Swapping side chains on a nanobody against ribosomal protein bS20

The target is small ribosomal subunit protein bS20 from Myxococcia.

Target sequence: MAHHKQAEKRNRQSQRRALRNKSVRTGVRTAIKKLRQALARAKPEEVQGLLRQAIRMLDRAHSKGVLTRRAASRRISQVARAAAAATRAKS

Starting nanobody, numbered sequentially rather than by an antibody scheme: QVQLQESGGGLVQAGGSLRLSCKASGIIYSISMVTWYRQAPGKERELVALIHRHIDPITVDSVKGRFTISRDNVQNTVYLEMNNLKPEDTAVYYCNAEDRFSDKGYWGQGTQVTVSS

The two are predicted to dock like this:
Amino acid sequence: MAHHKQAEKRNRQSQRRALRNKSVRTGVRTAIKKLRQALARAKPEEVQGLLRQAIRMLDRAHSKGVLTRRAASRRISQVARAAAAATRAKS
Amino acid sequence: QVQLQESGGGLVQAGGSLRLSCKASGIIYSISMVTWYRQAPGKERELVALIHRHIDPITVDSVKGRFTISRDNVQNTVYLEMNNLKPEDTAVYYCNAEDRFSDKGYWGQGTQVTVSS
């Protein structure tokens, strides 16, 4: 019985960690999606704020162990380059 | 808390060069990204260049080949080297620093760059 209760405690802790990691991944995915939508709609005024948010979420995903350093850096470079190419708009 | 101070602005003839500095002080080890923006009168602030600790520096297409962003970690300063300046580069230039641990960004006061024809 003692081993069962410890296993149940570990299961609850593992479930909470998995939910946190899923939330972090969802937050990253949402931030990148919003940025890509702004870029596709040619709304350059929104791009600067959305870029900062995407990079912040990617940095946090790495800090929380959800992404490797290499994966986060690759995505940060990709979103930054896309935004830089789009920000010379006539507004 | 982080304080940013821009300097290096001024009046320059078209074709000339300036180097802007963004010196950071305070609790700076958490800064992950520094960005240069500019704002011309009557216009929205626009991205010019960024430097992030883990990627190659990025400049926007309108200044590509003319502006270079770099960092000096000993002086805690980010530079924007501007060459072949044009009248359309006239603006107040601001630096912004992002903190990787909080939702706070920090802004400097701005430095004026004026390019005469």
């Amino acid at each position: 019985m003692a081993h069962h209760k410890q296993a149940e405690k570990r299961n609850r802790q593992s479930q909470r960690r998995a939910l946190r990691n899923k939330s972090v991944r969802t937050g990253v995915r949402t931030a990148i999606k919003k940025l890509r939508q702004a870029l596709a709609r040619a709304k350059p005024e929104e791009v600067q704020g959305l870029l900062r948010q995407a990079i912040r979420m990617l940095d946090r995903a790495h800090s929380k162990g959800v992404l490797t350093r290499r994966a986060a850096s690759r995505r940060i470079s990709q979103v930054a380059r896309a935004a830089a190419a789009a920000t010379r708009a006539k507004s | 808390q982080v304080q940013l101070q821009e300097s290096g602005g001024g009046l320059v003839q078209a074709g000339g060069s300036l180097r802007l500095s963004c010196k950071a002080s305070g609790i700076i080890y958490s800064i992950s990204m520094v960005t240069w923006y500019r704002q011309a009168p009557g216009k929205e602030r626009e991205l010019v260049a960024l430097i992030h600790r883990h990627i190659d520096p990025i400049t926007v297409d309108s200044v590509k080949g003319r502006f270079t962003i770099s960092r000096d970690n000993v002086q805690n300063t980010v530079y924007l080297e501007m060459n072949n300046l044009k009248p359309e580069d006239t603006a107040v230039y601001y630096c912004n620093a992002e903190d990787r641990f909080s939702d706070k960004g920090y802004w400097g006061q701005g430095t004026q760059v004026t390019v005469s024809s």

Every structure and every verdict on binding here is computed, not measured in an experiment.

What does I55Q+S102Y do to the starting nanobody? It ranks far worse, and the start remains the running best. The binder's I55, in CDR2, rests against the target's S73, I76 and S77, while S102 in CDR3 only grazes the target's R56 and R60. The variant cannot be placed on the target with confidence, so there are no new contacts to read. Polar glutamine may be a poor partner for the target's I76, but this trial cannot separate the two swaps.

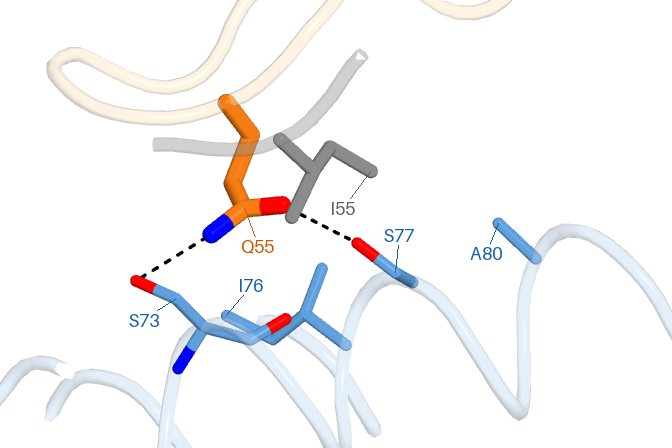
I55Q with the target's S73, I76, S77 and A80, showing the old side chain in gray, the new one in orange and target residues in blue. Here and below, any dashes link polar atoms that lie close in one sampled model; the discussion ignores those that don't recur across predictions.

How does M33T+I58E fare? This pair is expected to reduce affinity sharply and is dropped. Beforehand, M33 in CDR1 touches the target's own I55, and I58 in CDR2 lies against the target's A80 and R81. Afterward, no reliable binding arrangement emerges. Both swaps replace a hydrophobic side chain with a more polar one, which plausibly costs more than the glutamate could gain from the nearby arginine.

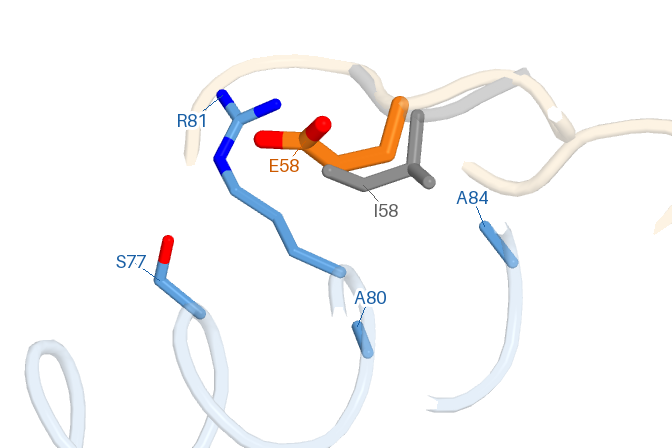
I58E, laid onto the earlier design's pose, with the target's S77, A80, R81 and A84.

What about I58V+G105N? The design ranks better and becomes the running best, carrying both swaps forward. Valine is one carbon smaller than isoleucine but still hydrophobic, and it stays on the target's A80 while letting go of R81. In CDR3, G105 has no lasting contact, whereas asparagine just reaches the target's R52 and R56. Either of these modest changes could be behind the gain.

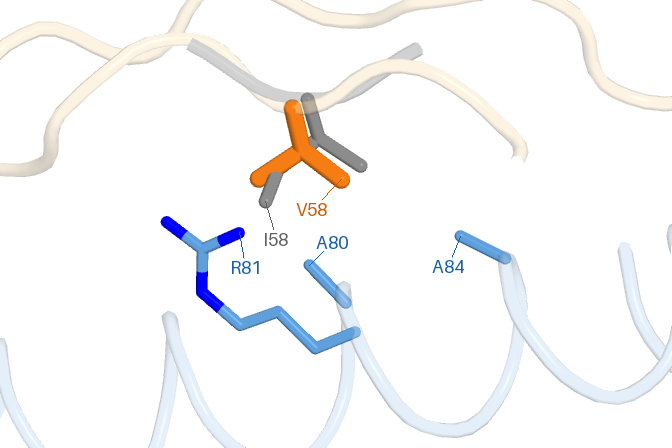
I58V beside the target's A80, R81 and A84.

How does S102D do on its own? It ranks far worse and is not kept. The binder's serine sits at the fringe of the target's R56 and R60, so a negative charge might look like a natural fit. Yet the aspartate forms no stable contact with either arginine, or with anything else on the target. The contacts do not explain so large a drop.

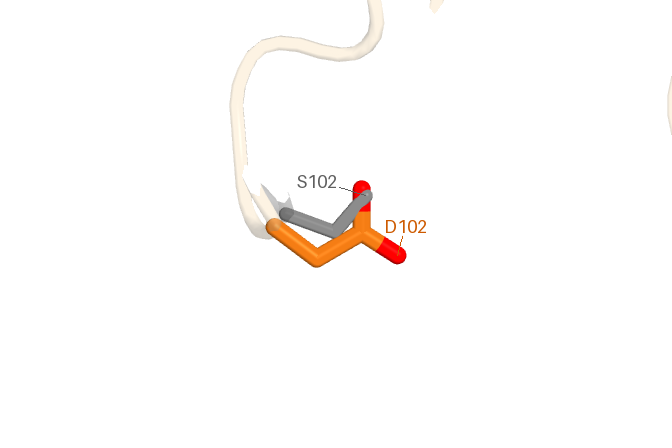
S102D, with the old binder laid onto the new pose and no target residue close enough to draw.

What happens with H52Y+I55P, both in CDR2? A large loss of affinity is predicted, and the running best stands. The binder's H52 hydrogen-bonds to the target's D59 and leans on I76, which the binder's I55 also touches, along with S73 and S77. The variant has no trustworthy placement. Tyrosine may be too long for the histidine's spot, and proline restricts the backbone and may bend the loop, so either swap could be responsible.

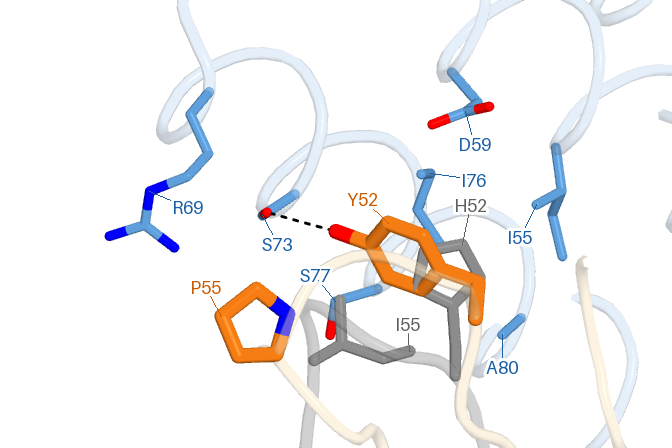
H52Y+I55P with the target's I55, D59, R69, S73, I76, S77 and A80.

Where does S32T+F101L land? It ranks worse, so neither swap stays. In CDR1, S32 only brushes the target's D59 in the running best, and threonine makes a hydrogen bond there. In CDR3, F101 has a faint contact with the target's R60 that leucine does not hold. Losing the aromatic ring might outweigh the new bond, or threonine might carry a cost of its own.

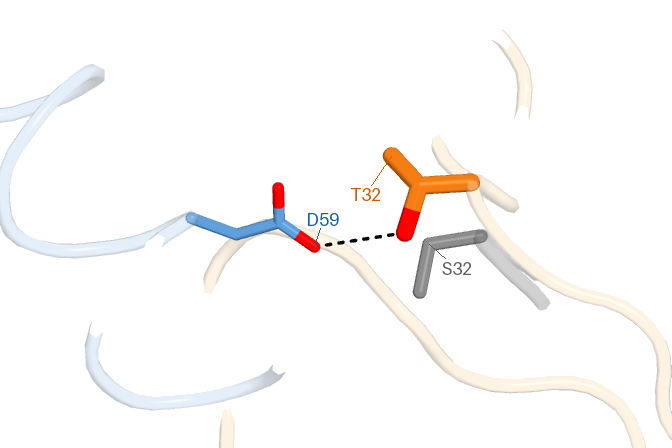
S32T next to the target's D59.

What does the single swap M33L bring? It is expected to enhance affinity, and it joins the running best. Leucine meets the same target residues that methionine does in the previous best, R52 and I55. The gains appear elsewhere: the binder's S32 hydrogen-bonds to the target's D59, its H52 presses against that same aspartate, and its R100 makes a backbone hydrogen bond with the target's R60. A shorter, less flexible hydrophobic side chain may let the surrounding loops settle closer.

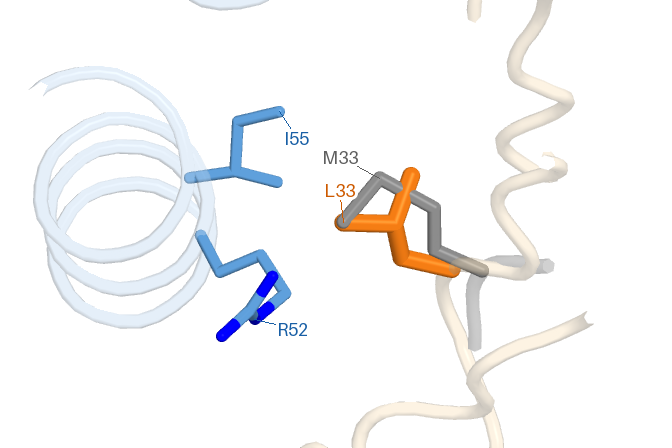
M33L against the target's R52 and I55.

Does T59M+F101W change the picture? The ranking is about the same, and the pair is not adopted. Binder position 59, in CDR2, skims the target's A84 as either threonine or methionine. Tryptophan at 101 goes well beyond phenylalanine's light touch on the target's R60, lying against R60 and S63 and adding a backbone hydrogen bond with R60. Why those extra contacts bring no net gain is unclear.

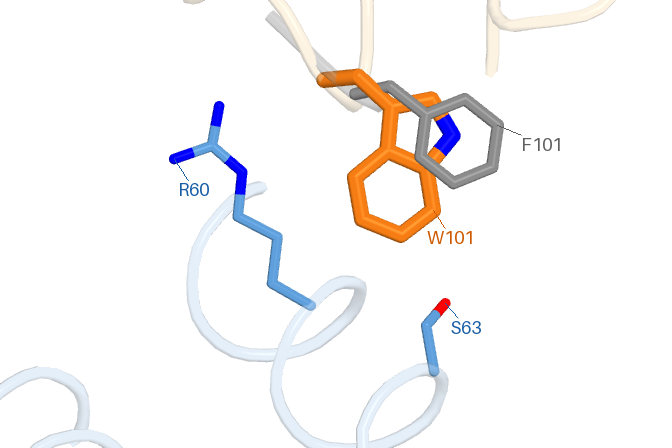
F101W with the target's R60 and S63.

What comes of L33M+D103Q? The result ranks far worse and is discarded. Back as methionine, binder position 33 keeps the target's I55 but loses R52. In CDR3, D103 forms salt bridges with the target's R56 and R60, while neutral glutamine merely rests on R56. Hydrogen bonds from the binder's S32, R45 and R100 also vanish, although its Y37 and N105 gain contacts. Undoing the leucine probably accounts for some of the drop, leaving the cost of the lost charge uncertain.

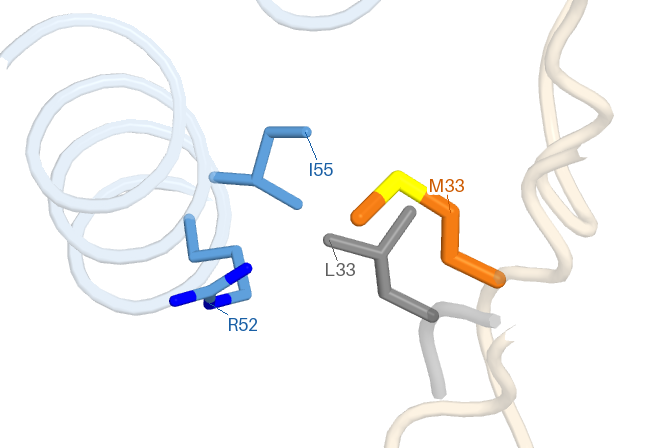
L33M beside the target's R52 and I55.

And L33F? It is expected to reduce affinity greatly, so leucine stays. Phenylalanine still contacts the target's R52 and I55, but the nanobody shifts. The binder's S32 loses its hydrogen bond to the target's D59, its R45 loses one to Q48, and its Y37 switches hydrogen-bond partner from R52 to Q48. A new salt bridge from the binder's D61 to the target's R81 does not make up the difference. The ring seems too bulky for a spot that suits leucine.

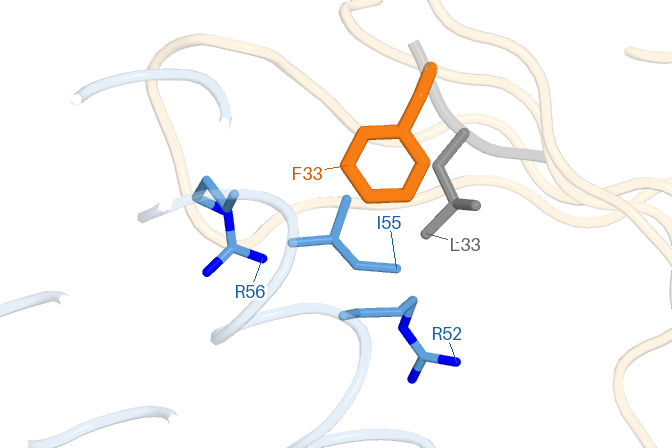
L33F with the target's R52, I55 and R56.

What is the effect of P57G in CDR2? It ranks worse, and proline is retained. Neither residue has a persistent contact with the target. Even so, the binder's H54 and R100 lose their backbone hydrogen bonds with the target's S73 and R60, and its L33 slips off the target's R52. Proline stiffens a backbone and glycine loosens it, so the likely role of P57 is to hold the loop in shape.

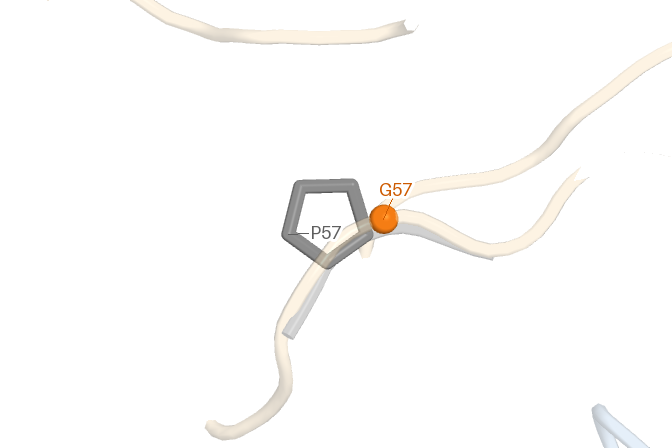
P57G, with no target residue near enough to be drawn.

How does H54K+I55F play out in the same loop? The pair ranks better and is carried into a new running best. The binder's H54 touches the target's R69 and has a backbone hydrogen bond with S73. Lysine instead forms a salt bridge with the target's D59, lies along D59 and H62, and hydrogen-bonds to H62, S63 and the backbone of D59. Phenylalanine at 55 keeps isoleucine's contacts with the target's S73 and I76, gives up S77, and spreads over D59, H62, R69 and A72.

The nanobody also moves. Its D56 gains a salt bridge with the target's R69 and its L47 settles on A80, while its S32 loses the bond to D59, and L33's packing and Y37's hydrogen bond with the target's R52 both go. The binder's R38 ends up near the like-charged target R88. A long positive side chain facing an aspartate and a broad ring spanning helical surfaces both make chemical sense, but the credit belongs to the pair.

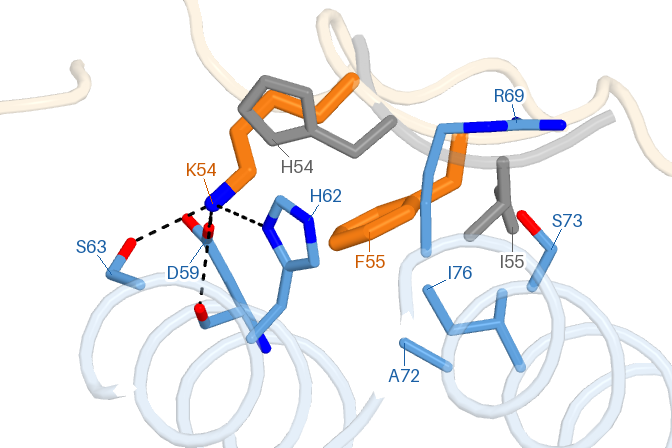
H54K+I55F, with the old binder laid onto the new pose, among the target's D59, H62, S63, R69, A72, S73 and I76.

What follows from F55V+N105I? Predicted affinity falls steeply, and both swaps are set aside. In the running best, F55 covers the target patch that includes H62, A72 and I76, and N105 now lies against the target's R52. The variant yields no dependable pose. Valine is probably too small to stand in for the ring, though removing the polar side chain at 105 may matter too.

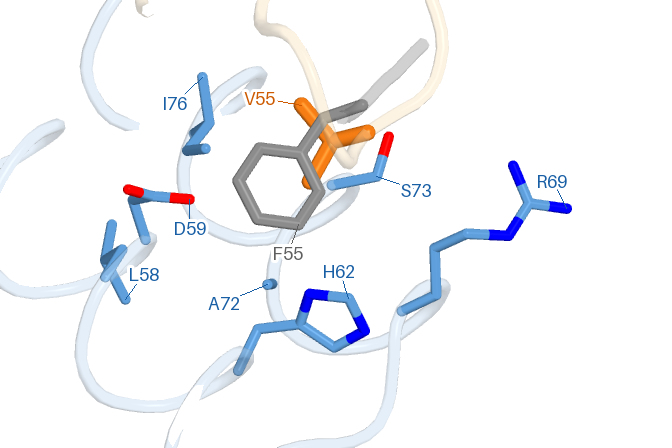
F55V with the target's L58, D59, H62, R69, A72, S73 and I76.

How does F55H compare? It ranks about level, so phenylalanine remains. Histidine still sits on the target's D59, H62, S73 and I76, and trades the contacts with R69 and A72 for hydrogen bonds to D59 and S73. Next door, the binder's K54 loses its packing on the target's D59 and H62 and its hydrogen bond to H62. The gains and losses appear to cancel, suggesting that a polar ring can also serve here.

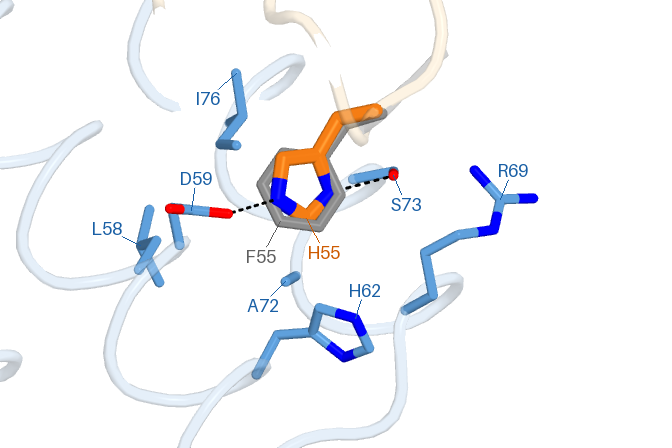
F55H amid the target's L58, D59, H62, R69, A72, S73 and I76.

What does D103G do? Expected affinity is essentially unchanged, as is the running best. The binder's aspartate at this stage lies against the target's R56 and forms a salt bridge with it, whereas glycine hardly reaches it. Meanwhile the binder's E98 picks up a salt bridge with the target's R52, which may compensate. In this pose, at least, the charge at 103 looks dispensable.

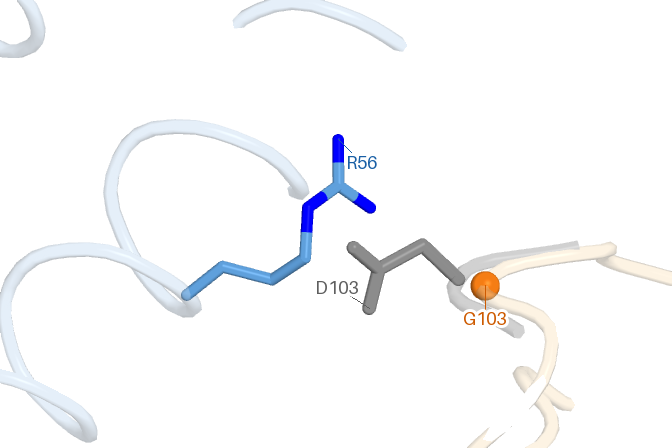
D103G near the target's R56.

Where does F55L+D56L come out? It ranks worse and is left behind. Leucine at 55 holds the target's D59, H62, R69 and A72 but not S73 or I76. Leucine at 56 preserves the contacts with the target's S73 and touches R69, but cannot form aspartate's salt bridge. The binder's K54 also loses its salt bridge to the target's D59, which the binder's R53 takes over. The missing ring, the missing charge or both could explain the decline.

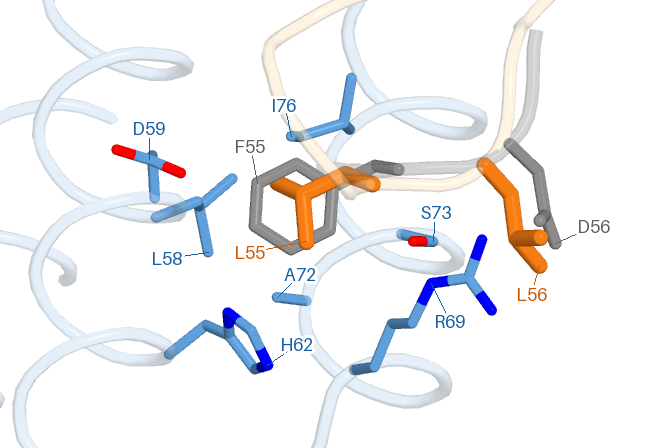
F55L+D56L with the target's L58, D59, H62, R69, A72, S73 and I76.

And what of D56E? The ranking hardly moves, and aspartate is kept. Glutamate reproduces the salt bridge with the target's R69, as well as the packing and backbone hydrogen bond with S73. The position appears to accept an acidic side chain of either length.

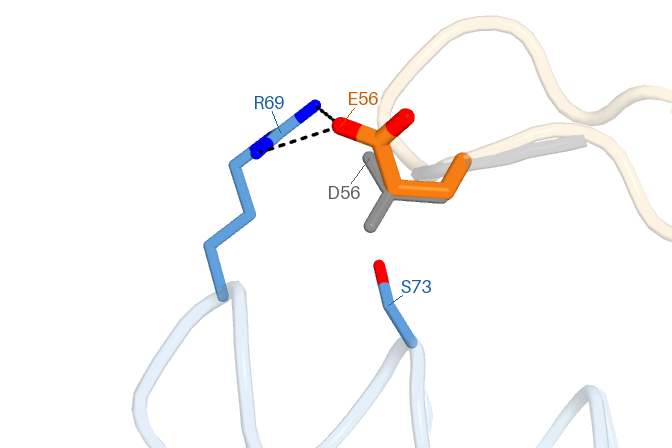
D56E beside the target's R69 and S73.

The best design overall carries M33L+H54K+I55F+I58V+G105N. It ranks far better than the start, and its interface is predicted with confidence.

Final sequence: QVQLQESGGGLVQAGGSLRLSCKASGIIYSISLVTWYRQAPGKERELVALIHRKFDPVTVDSVKGRFTISRDNVQNTVYLEMNNLKPEDTAVYYCNAEDRFSDKNYWGQGTQVTVSS

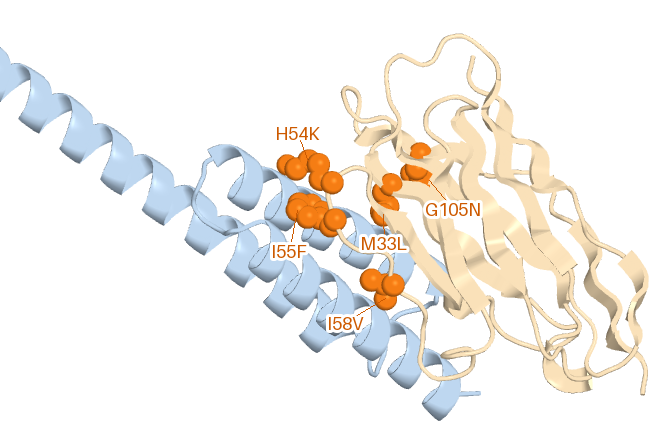
The whole final complex, with the target in pale blue, the binder in pale orange and the side chains that differ from the start as orange spheres.

The predictions favor a binder that engages this target chiefly through CDR2. Histidine at 52 and lysine at 54 converge on the target's D59, with the lysine also reaching H62 and S63. Binder position 55 is best served by a flat ring, phenylalanine or histidine, lying across the target's D59, H62, S73 and I76, although the gain from phenylalanine is seen only together with the lysine. Either acid at 56 pairs with the target's R69, proline at 57 seems to brace the loop, and a small hydrophobic residue fits at 58.

Outside that loop, the predictions favor leucine at binder position 33, against the target's I55, over methionine or phenylalanine. In CDR3, E98 and D103 pair with the target's R56, though D103 can be spared, and N105 rests on the target's R52. The framework contributes contacts that no swap tests: the binder's Y37 and W107 meet the target's Q48, its L47 and V60 cover A80 and A84, and its D61 and E46 pair with R81 and R88.

The clearest things to avoid, each predicted to cost affinity as a single swap, are phenylalanine at binder position 33, glycine at 57 and aspartate at 102. Paired swaps add more tentative warnings against tyrosine at 52, against glutamine, proline, valine or leucine at 55, against removing the acid at 56, and against polar replacements at 33 and 58.